Side-chain edits in a minibinder against an HTH cro/C1-type domain-containing protein

The target was an HTH cro/C1-type domain-containing protein.

Target sequence: MTTGLKAPSNYYLELITTFPPRPITNEAELVATQERIDSILDKKNITQDDKDYLKVLGTLVYDYEQQHEPMPVLKGIEMIEALLEESNLQPKDLISILGTDTKVEEILSGKRAPSQDEVEKLANFFNVSPRLICQKNMIDASL

Starting binder sequence: QSRRRLLRRLSAGLLVIRLVELSNRTGFPAEDIERLSKKYGISTRADFEELAAAYEEMKKKEAQQ

Predicted complex (target, then binder):
Amino acid sequence: MTTGLKAPSNYYLELITTFPPRPITNEAELVATQERIDSILDKKNITQDDKDYLKVLGTLVYDYEQQHEPMPVLKGIEMIEALLEESNLQPKDLISILGTDTKVEEILSGKRAPSQDEVEKLANFFNVSPRLICQKNMIDASL
Amino acid sequence: QSRRRLLRRLSAGLLVIRLVELSNRTGFPAEDIERLSKKYGISTRADFEELAAAYEEMKKKEAQQ
């Protein structure tokens, strides 16, 4: 029964009935849901019905993952702060890496972005990809 | 242990959500976004925002031909 919304297409109903979306409660259900997602993502033509269904399944997977590993993705200044905390270091410990207290303050307060040289020094010190510290667009969209 | 999770990549669920959102926002085919995501190893939220900006810029250039 509809509640004033448009009726779903026959194809969308087929998606739902073939693999009904359900809250995920264990690893076997997680894997099965991921395999369903992957099978749809492998199609040559992904329709709007497919995208709607994928978003429903993706939301269920995300909810399960958050309950087990609820951690944000960090970049730039937030990543630097998290690395300091993980290493039990203070901002002052970056002075030897960045040169001056003023440079550390400018970068951590967001007054300016770190230079390419500063990004490389921080990345080497923390043993992480410079990409996690750099905020520049690194993706070329030409196909 | 819990701190290594600060560097965690996007979860599988969030990756597919962002892929669908990017496709809907840009009009770019989802299968092409999936292919690009695999090619460039898209694994963080910031990567998808950069990808969205690049696709939007590409669409502007195509319209200005």
């Amino acid at each position: 029964m509809t509640t004033g919304l448009k009726a779903p297409s026959n194809y969308y109903l087929e998606l739902i009935t073939t693999f009904p979306p359900r809250p995920i409660t264990n690893e076997a259900e997680l894997v099965a849901t991921q395999e369903r997602i992957d099978s749809i993502l492998d199609k040559k033509n992904i329709t709007q019905d497919d995208k709607d269904y994928l978003k429903v399944l993706g939301t269920l997977v995300y909810d399960y993952e958050q309950q087990h590993e609820p951690m944000p993705v960090l970049k730039g200044i937030e990543m630097i702060e998290a690395l300091l905390e993980e290493s039990n270091l203070q901002p002052k410990d970056l002075i030897s890496i960045l040169g001056t207290d003023t440079k550390v303050e400018e970068i951590l307060s967001g007054k300016r972005a770190p230079s390419q040289d500063e990004v490389e020094k921080l990345a080497n010190f923390f043993n992480v990809s410079p990409r996690l510290i750099c905020q520049k667009n690194m993706i070329d969209a030409s196909l | 242990q819990s701190r290594r999770r600060l560097l965690r990549r996007l979860s599988a669920g969030l990756l597919v959500i962002r892929l669908v959102e990017l496709s809907n926002r840009t009009g770019f085919p989802a299968e092409d976004i999936e292919r690009l995501s695999k090619k460039y190893g898209i694994s963080t939220r910031a990567d998808f925002e950069e990808l969205a900006a690049a696709y939007e810029e590409m669409k502007k250039k195509e319209a200005q031909q």

All structures and outcomes here were predicted by computer, not measured, and real binding may differ.

1. The first variant made S11T and S43T in the starting binder, which served as the current lead. Both sites lay in loops: S11 hydrogen-bonded to target E65, while S43 had no regular partner. Given these edits, the variant was expected to fall short of the current lead in binding, and it was set aside. T11 only grazed target E65, and the binder shifted, losing contacts with target V73 and K75. Threonine's extra methyl group may have turned the hydroxyl away from its partner, although S43T could also have contributed.

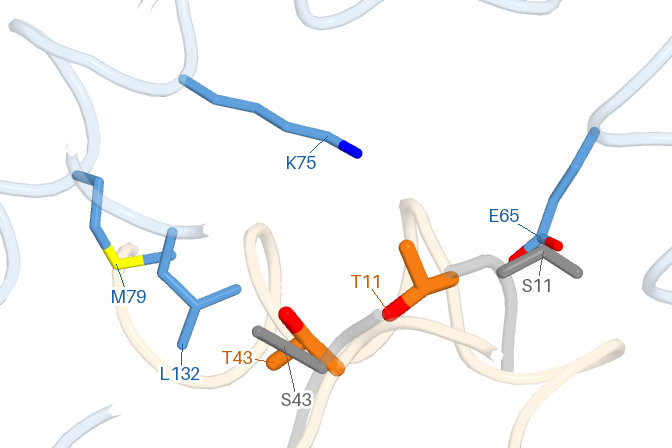
S11T and S43T with target E65, K75, M79 and L132, showing old side chains in gray, new ones in orange and target residues in blue. Here and below, any dashes link polar atoms that lie close in one sampled model; only those that persist from model to model count as bonds in the text.

2. This variant combined L6R, I17T and F28V. L6, in helix 1, touched target L74 and A82; I17, in helix 2, lay against target G58, T59 and Y62; loop residue F28 made no lasting contact. The variant was predicted to be a worse binder than the current lead. It could not be placed reliably on the target, but a smaller, more polar threonine would plausibly cover less of the surface beneath I17.

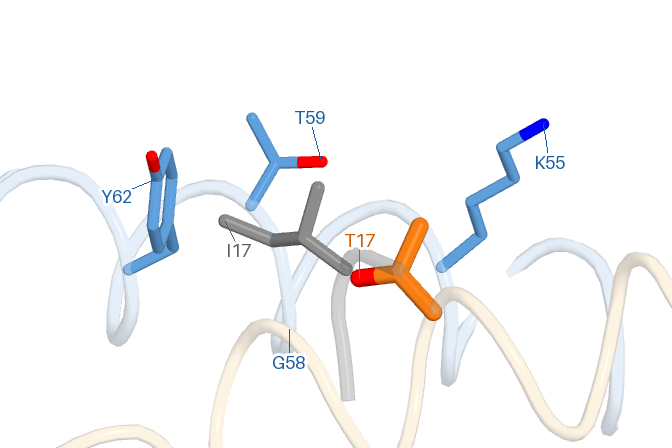
I17T with target K55, G58, T59 and Y62.

3. L6A and L19D replaced two leucines, the first touching target L74 and A82 and the second, in helix 2, touching target L41. Swapped into the current lead, they greatly impaired predicted binding. No trustworthy arrangement of the complex emerged. A charged aspartate beside a nonpolar leucine was a likely cost, though its effect was not separated from that of L6A.

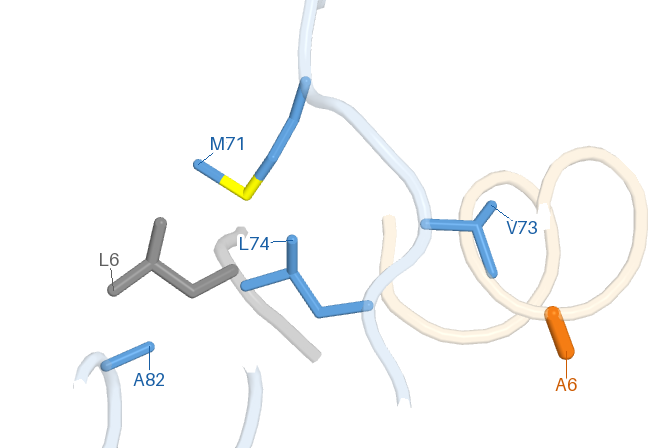
L6A with target M71, V73, L74 and A82.

4. L6R and L7R came with S37F in helix 3. L6 rested on target L74 and A82, L7 rested on target M79, and S37 had no consistent partner. With these edits, the modelled hold on the target was about the same, and the current lead was kept. None of the new residues engaged the target steadily, and the binder moved, breaking the salt bridges from its D47 to target K75 and R131. This suggested that those bridges and the helix 1 contacts mattered little, and that L6R was probably not the main cause in variant 2.

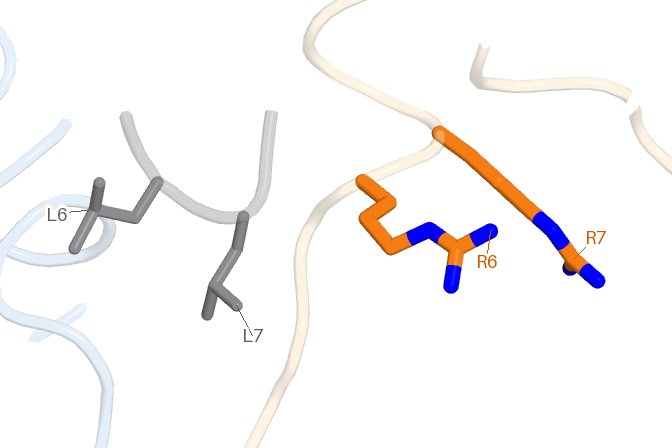
The binder edits L6R and L7R, with no target residue near enough to be drawn.

5. G13Y was paired with E31T. G13, in helix 2, hydrogen-bonded through its backbone to target E65. E31, in helix 3, lay against target K44 and I46 and hydrogen-bonded to the latter's backbone. For this pair, the prediction was much weaker binding than the current lead's. The new contacts were uncertain. A tyrosine ring may not have fitted where glycine allowed a close approach, and threonine was probably too short to keep glutamate's hydrogen bond.

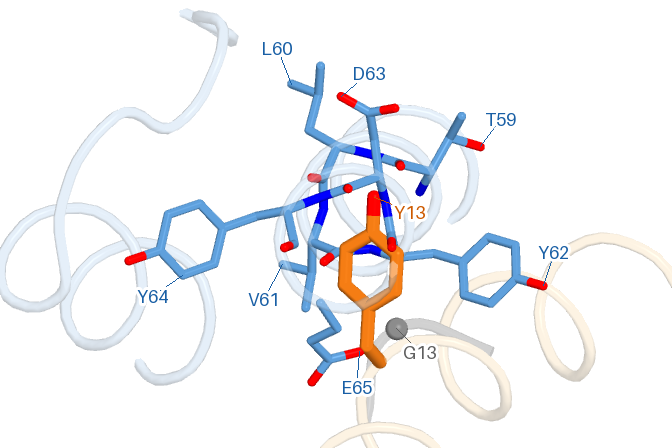
G13Y with the target stretch from T59 to E65.

6. R3K and Y40D altered helices 1 and 3. R3 touched target E86, while Y40 only brushed target D140 and S142. Given these edits, the variant was expected to roughly equal the current lead in binding, and it was not adopted. The binder shifted, and neither new residue found a stable partner, so the old contacts appeared dispensable.

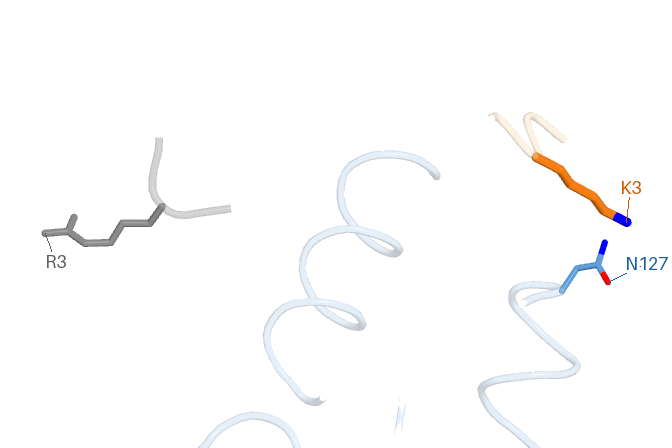
R3K with target N127.

7. S11R, S23D and F28H were made together. S11 hydrogen-bonded to target E65, S23 in helix 2 did the same with target K51, and F28 had no regular contact. The variant was modelled as a far worse binder than the current lead, with no dependable position on the target. Arginine and aspartate each offered a charge opposite to that of the old partner, but the size and hydrogen-bond geometry of serine may have counted for more.

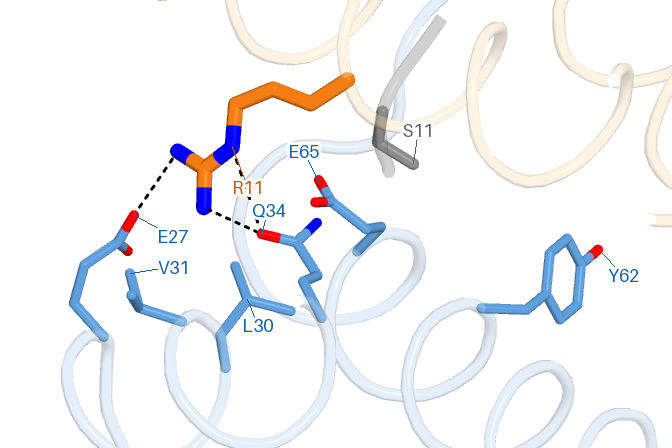
S11R with target residues including Q34, Y62 and E65.

8. This variant carried S11I, A30D and A46Q. S11 bonded to target E65, A30 in helix 3 sat against target I46 and K51, and A46 in helix 4 lacked a steady partner. Introduced into the current lead, the edits sharply reduced computed binding. The interface was left unresolved. Isoleucine had no hydroxyl to offer target E65, and aspartate may have paid to shed water beside target I46, despite the nearby lysine.

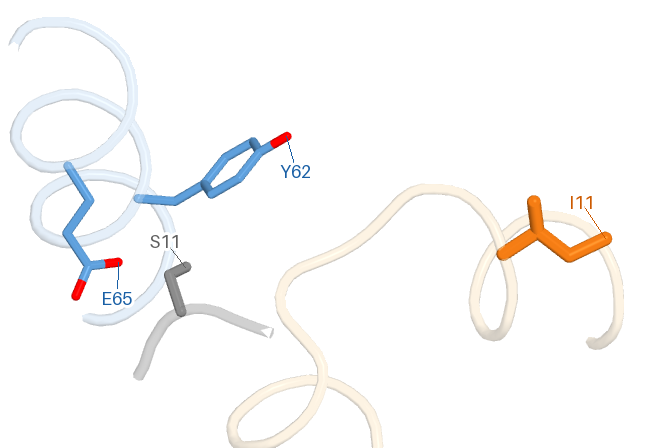
S11I with target Y62 and E65.

9. R3K was joined by V16L and N24Y, both in helix 2. R3 touched target E86, V16 nestled against target I37 and L54, and N24 hydrogen-bonded to target Q48 and K51. With these edits, the predicted hold loosened greatly, and the new contacts could not be trusted. Since R3K had been tolerated in variant 6, crowding by leucine or loss of the asparagine's hydrogen bonds seemed the likelier cause.

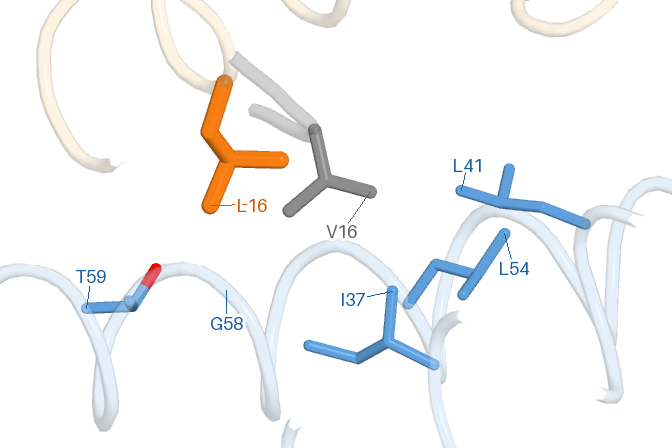
V16L with target I37, L41, L54, G58 and T59.

10. The edits here were R5I, G13K and I17Q. R5, in helix 1, had no persistent contact; G13 bonded through its backbone to target E65; I17 covered target G58, T59 and Y62. The prediction was a large loss of binding relative to the current lead, without a clear binding geometry. As in variants 5 and 2, added bulk at binder position 13 or polarity at position 17 could have been responsible.

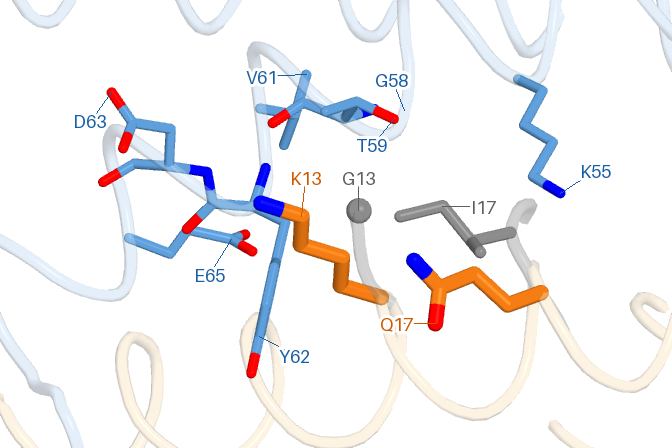
I17Q and G13K with target residues including G58, T59, Y62 and E65.

11. R5V accompanied V16M. Of the two old residues, only V16 consistently met the target, at I37 and L54. Given this pair, the variant was expected to fall far short of the current lead in binding. Its placement was doubtful. Methionine, like leucine in variant 9, is nonpolar but longer than valine, which hinted at a site with little spare room, although neither was tested alone.

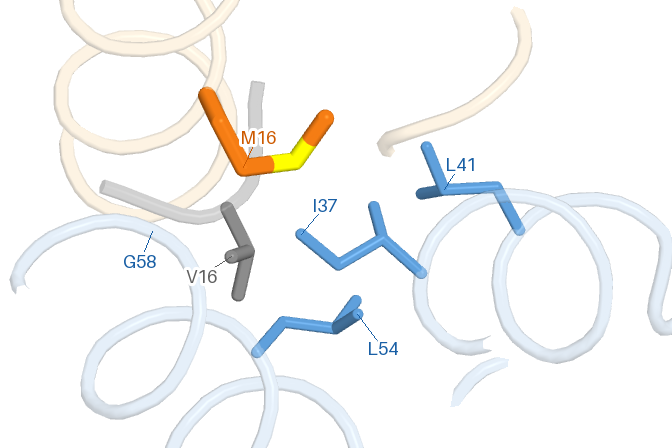
V16M with target I37, L41, L54 and G58.

12. S2M and L6I in helix 1 were combined with E31I. S2 had no regular partner, L6 touched target L74 and A82, and E31 met target K44 and I46. The variant was predicted to be a much poorer binder than the current lead, and its contacts remained uncertain. Binder position 6 had accepted arginine in variant 4, so suspicion fell on E31I, whose side chain could not hydrogen-bond to the target backbone.

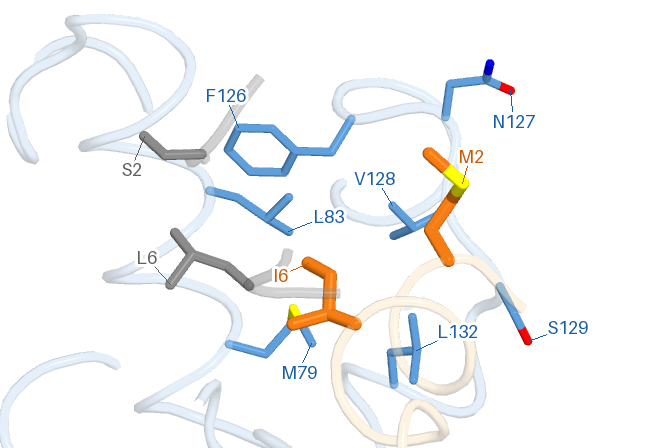
L6I and S2M with target residues including M79, L83, F126 and L132.

13. F28L, E31F and E50L came together. F28 had no lasting contact, E31 engaged target K44 and I46, and E50 in helix 4 touched target N137. Swapped into the current lead, they severely impaired modelled binding, leaving no reliable complex. Loss of the E31 hydrogen bond again offered an explanation. However, every variant that replaced F28 also lost ground, so a role for it in the binder's own fold could not be excluded.

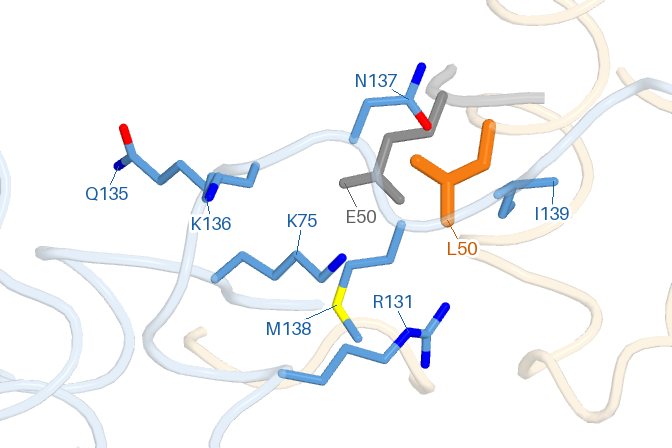
E50L with target residues including K75, R131, N137 and I139.

14. L6R was paired with G13P. L6 lay against target L74 and A82, and the G13 backbone bonded to target E65. With these edits, the computed hold became far looser, and the binder could not be positioned with any certainty. Proline lacks a backbone amide hydrogen to donate and can distort a helix, making G13P a likelier cause than the previously tolerated L6R.

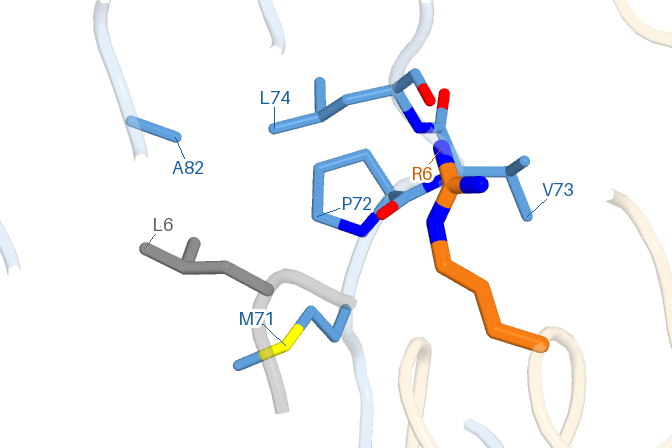
L6R with target M71, P72, V73, L74 and A82.

15. L10S and E34Y changed a loop and helix 3. L10 only skimmed target V73, while E34 leaned on target L41. The prediction was improved binding, and this variant became the current lead. Y34 kept the contact with target L41, S10 had no steady partner, and the binder shifted, giving up its D47 salt bridges. An aromatic ring probably suited the leucine better than a carboxylate did. It may also have relieved repulsion from target D42, which binder E34 had approached in variants 4 and 6, although neither edit was isolated.

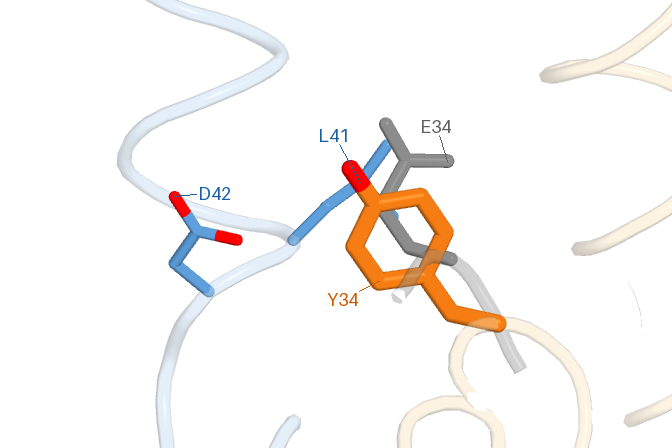
E34Y with target L41 and D42.

16. S10L, A30L and R45V were made in the new current lead, keeping Y34 and restoring L10. A30 touched target I46 and K51, while neither S10 nor R45, in helix 4, had a consistent contact. Given these edits, the variant was expected to far surpass the current lead in binding, and it took its place. L30 kept alanine's partners and also reached target L41. As the binder resettled, its V20 gained target L54, its K38 formed a salt bridge with target D42, and its L19 left target L41. Leucine plausibly filled nonpolar space that alanine had left open, though the other edits may have shared in the gain.

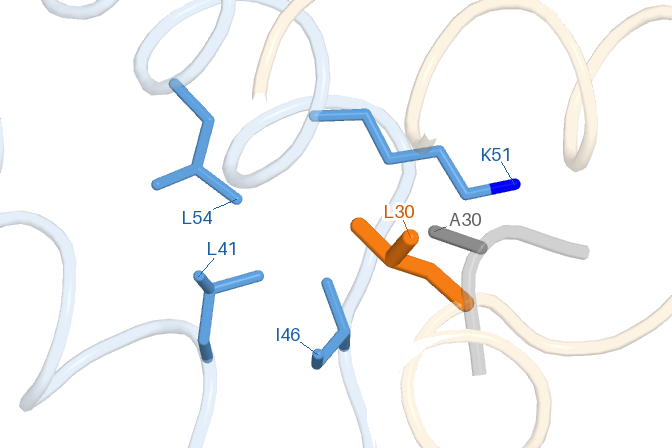
A30L with target L41, I46, K51 and L54.

Variant 16 was the best design overall. It differed from the start by A30L, E34Y and R45V, and was predicted to bind far better, with a confidently modelled interface.

Final binder sequence: QSRRRLLRRLSAGLLVIRLVELSNRTGFPLEDIYRLSKKYGISTVADFEELAAAYEEMKKKEAQQ

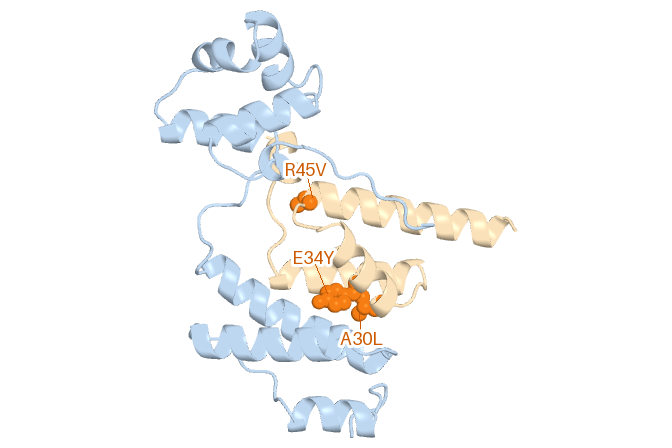
The final complex, with the target in pale blue, the binder in pale orange and the side chains that differ from the start as orange spheres.

For this target, the predictions favored an interface carried by binder helices 2 and 3 and the loop before helix 2. Because edits always came in groups, the preferences at single positions remained inferences. Near target E65, the favored residues were a hydrogen-bonding serine at binder position 11 and glycine at 13. Along helix 2, they were a compact valine at 16 and a nonpolar isoleucine at 17, with V20, E21, S23 and N24 retained against target Q48, K51, L54 and K55. In helix 3, the predictions favored glutamate at 31 to reach the backbone of target I46, and leucine at 30 and tyrosine at 34 to surround target L41.

The binder's contacts from helix 1 and its D47 salt bridges appeared expendable. The predictions disfavored variants with bulk or proline at binder position 13, longer side chains at 16, polar ones at 17, aspartate at 19 or 30, or replacements for the hydrogen-bonding residues at 11, 23, 24 and 31.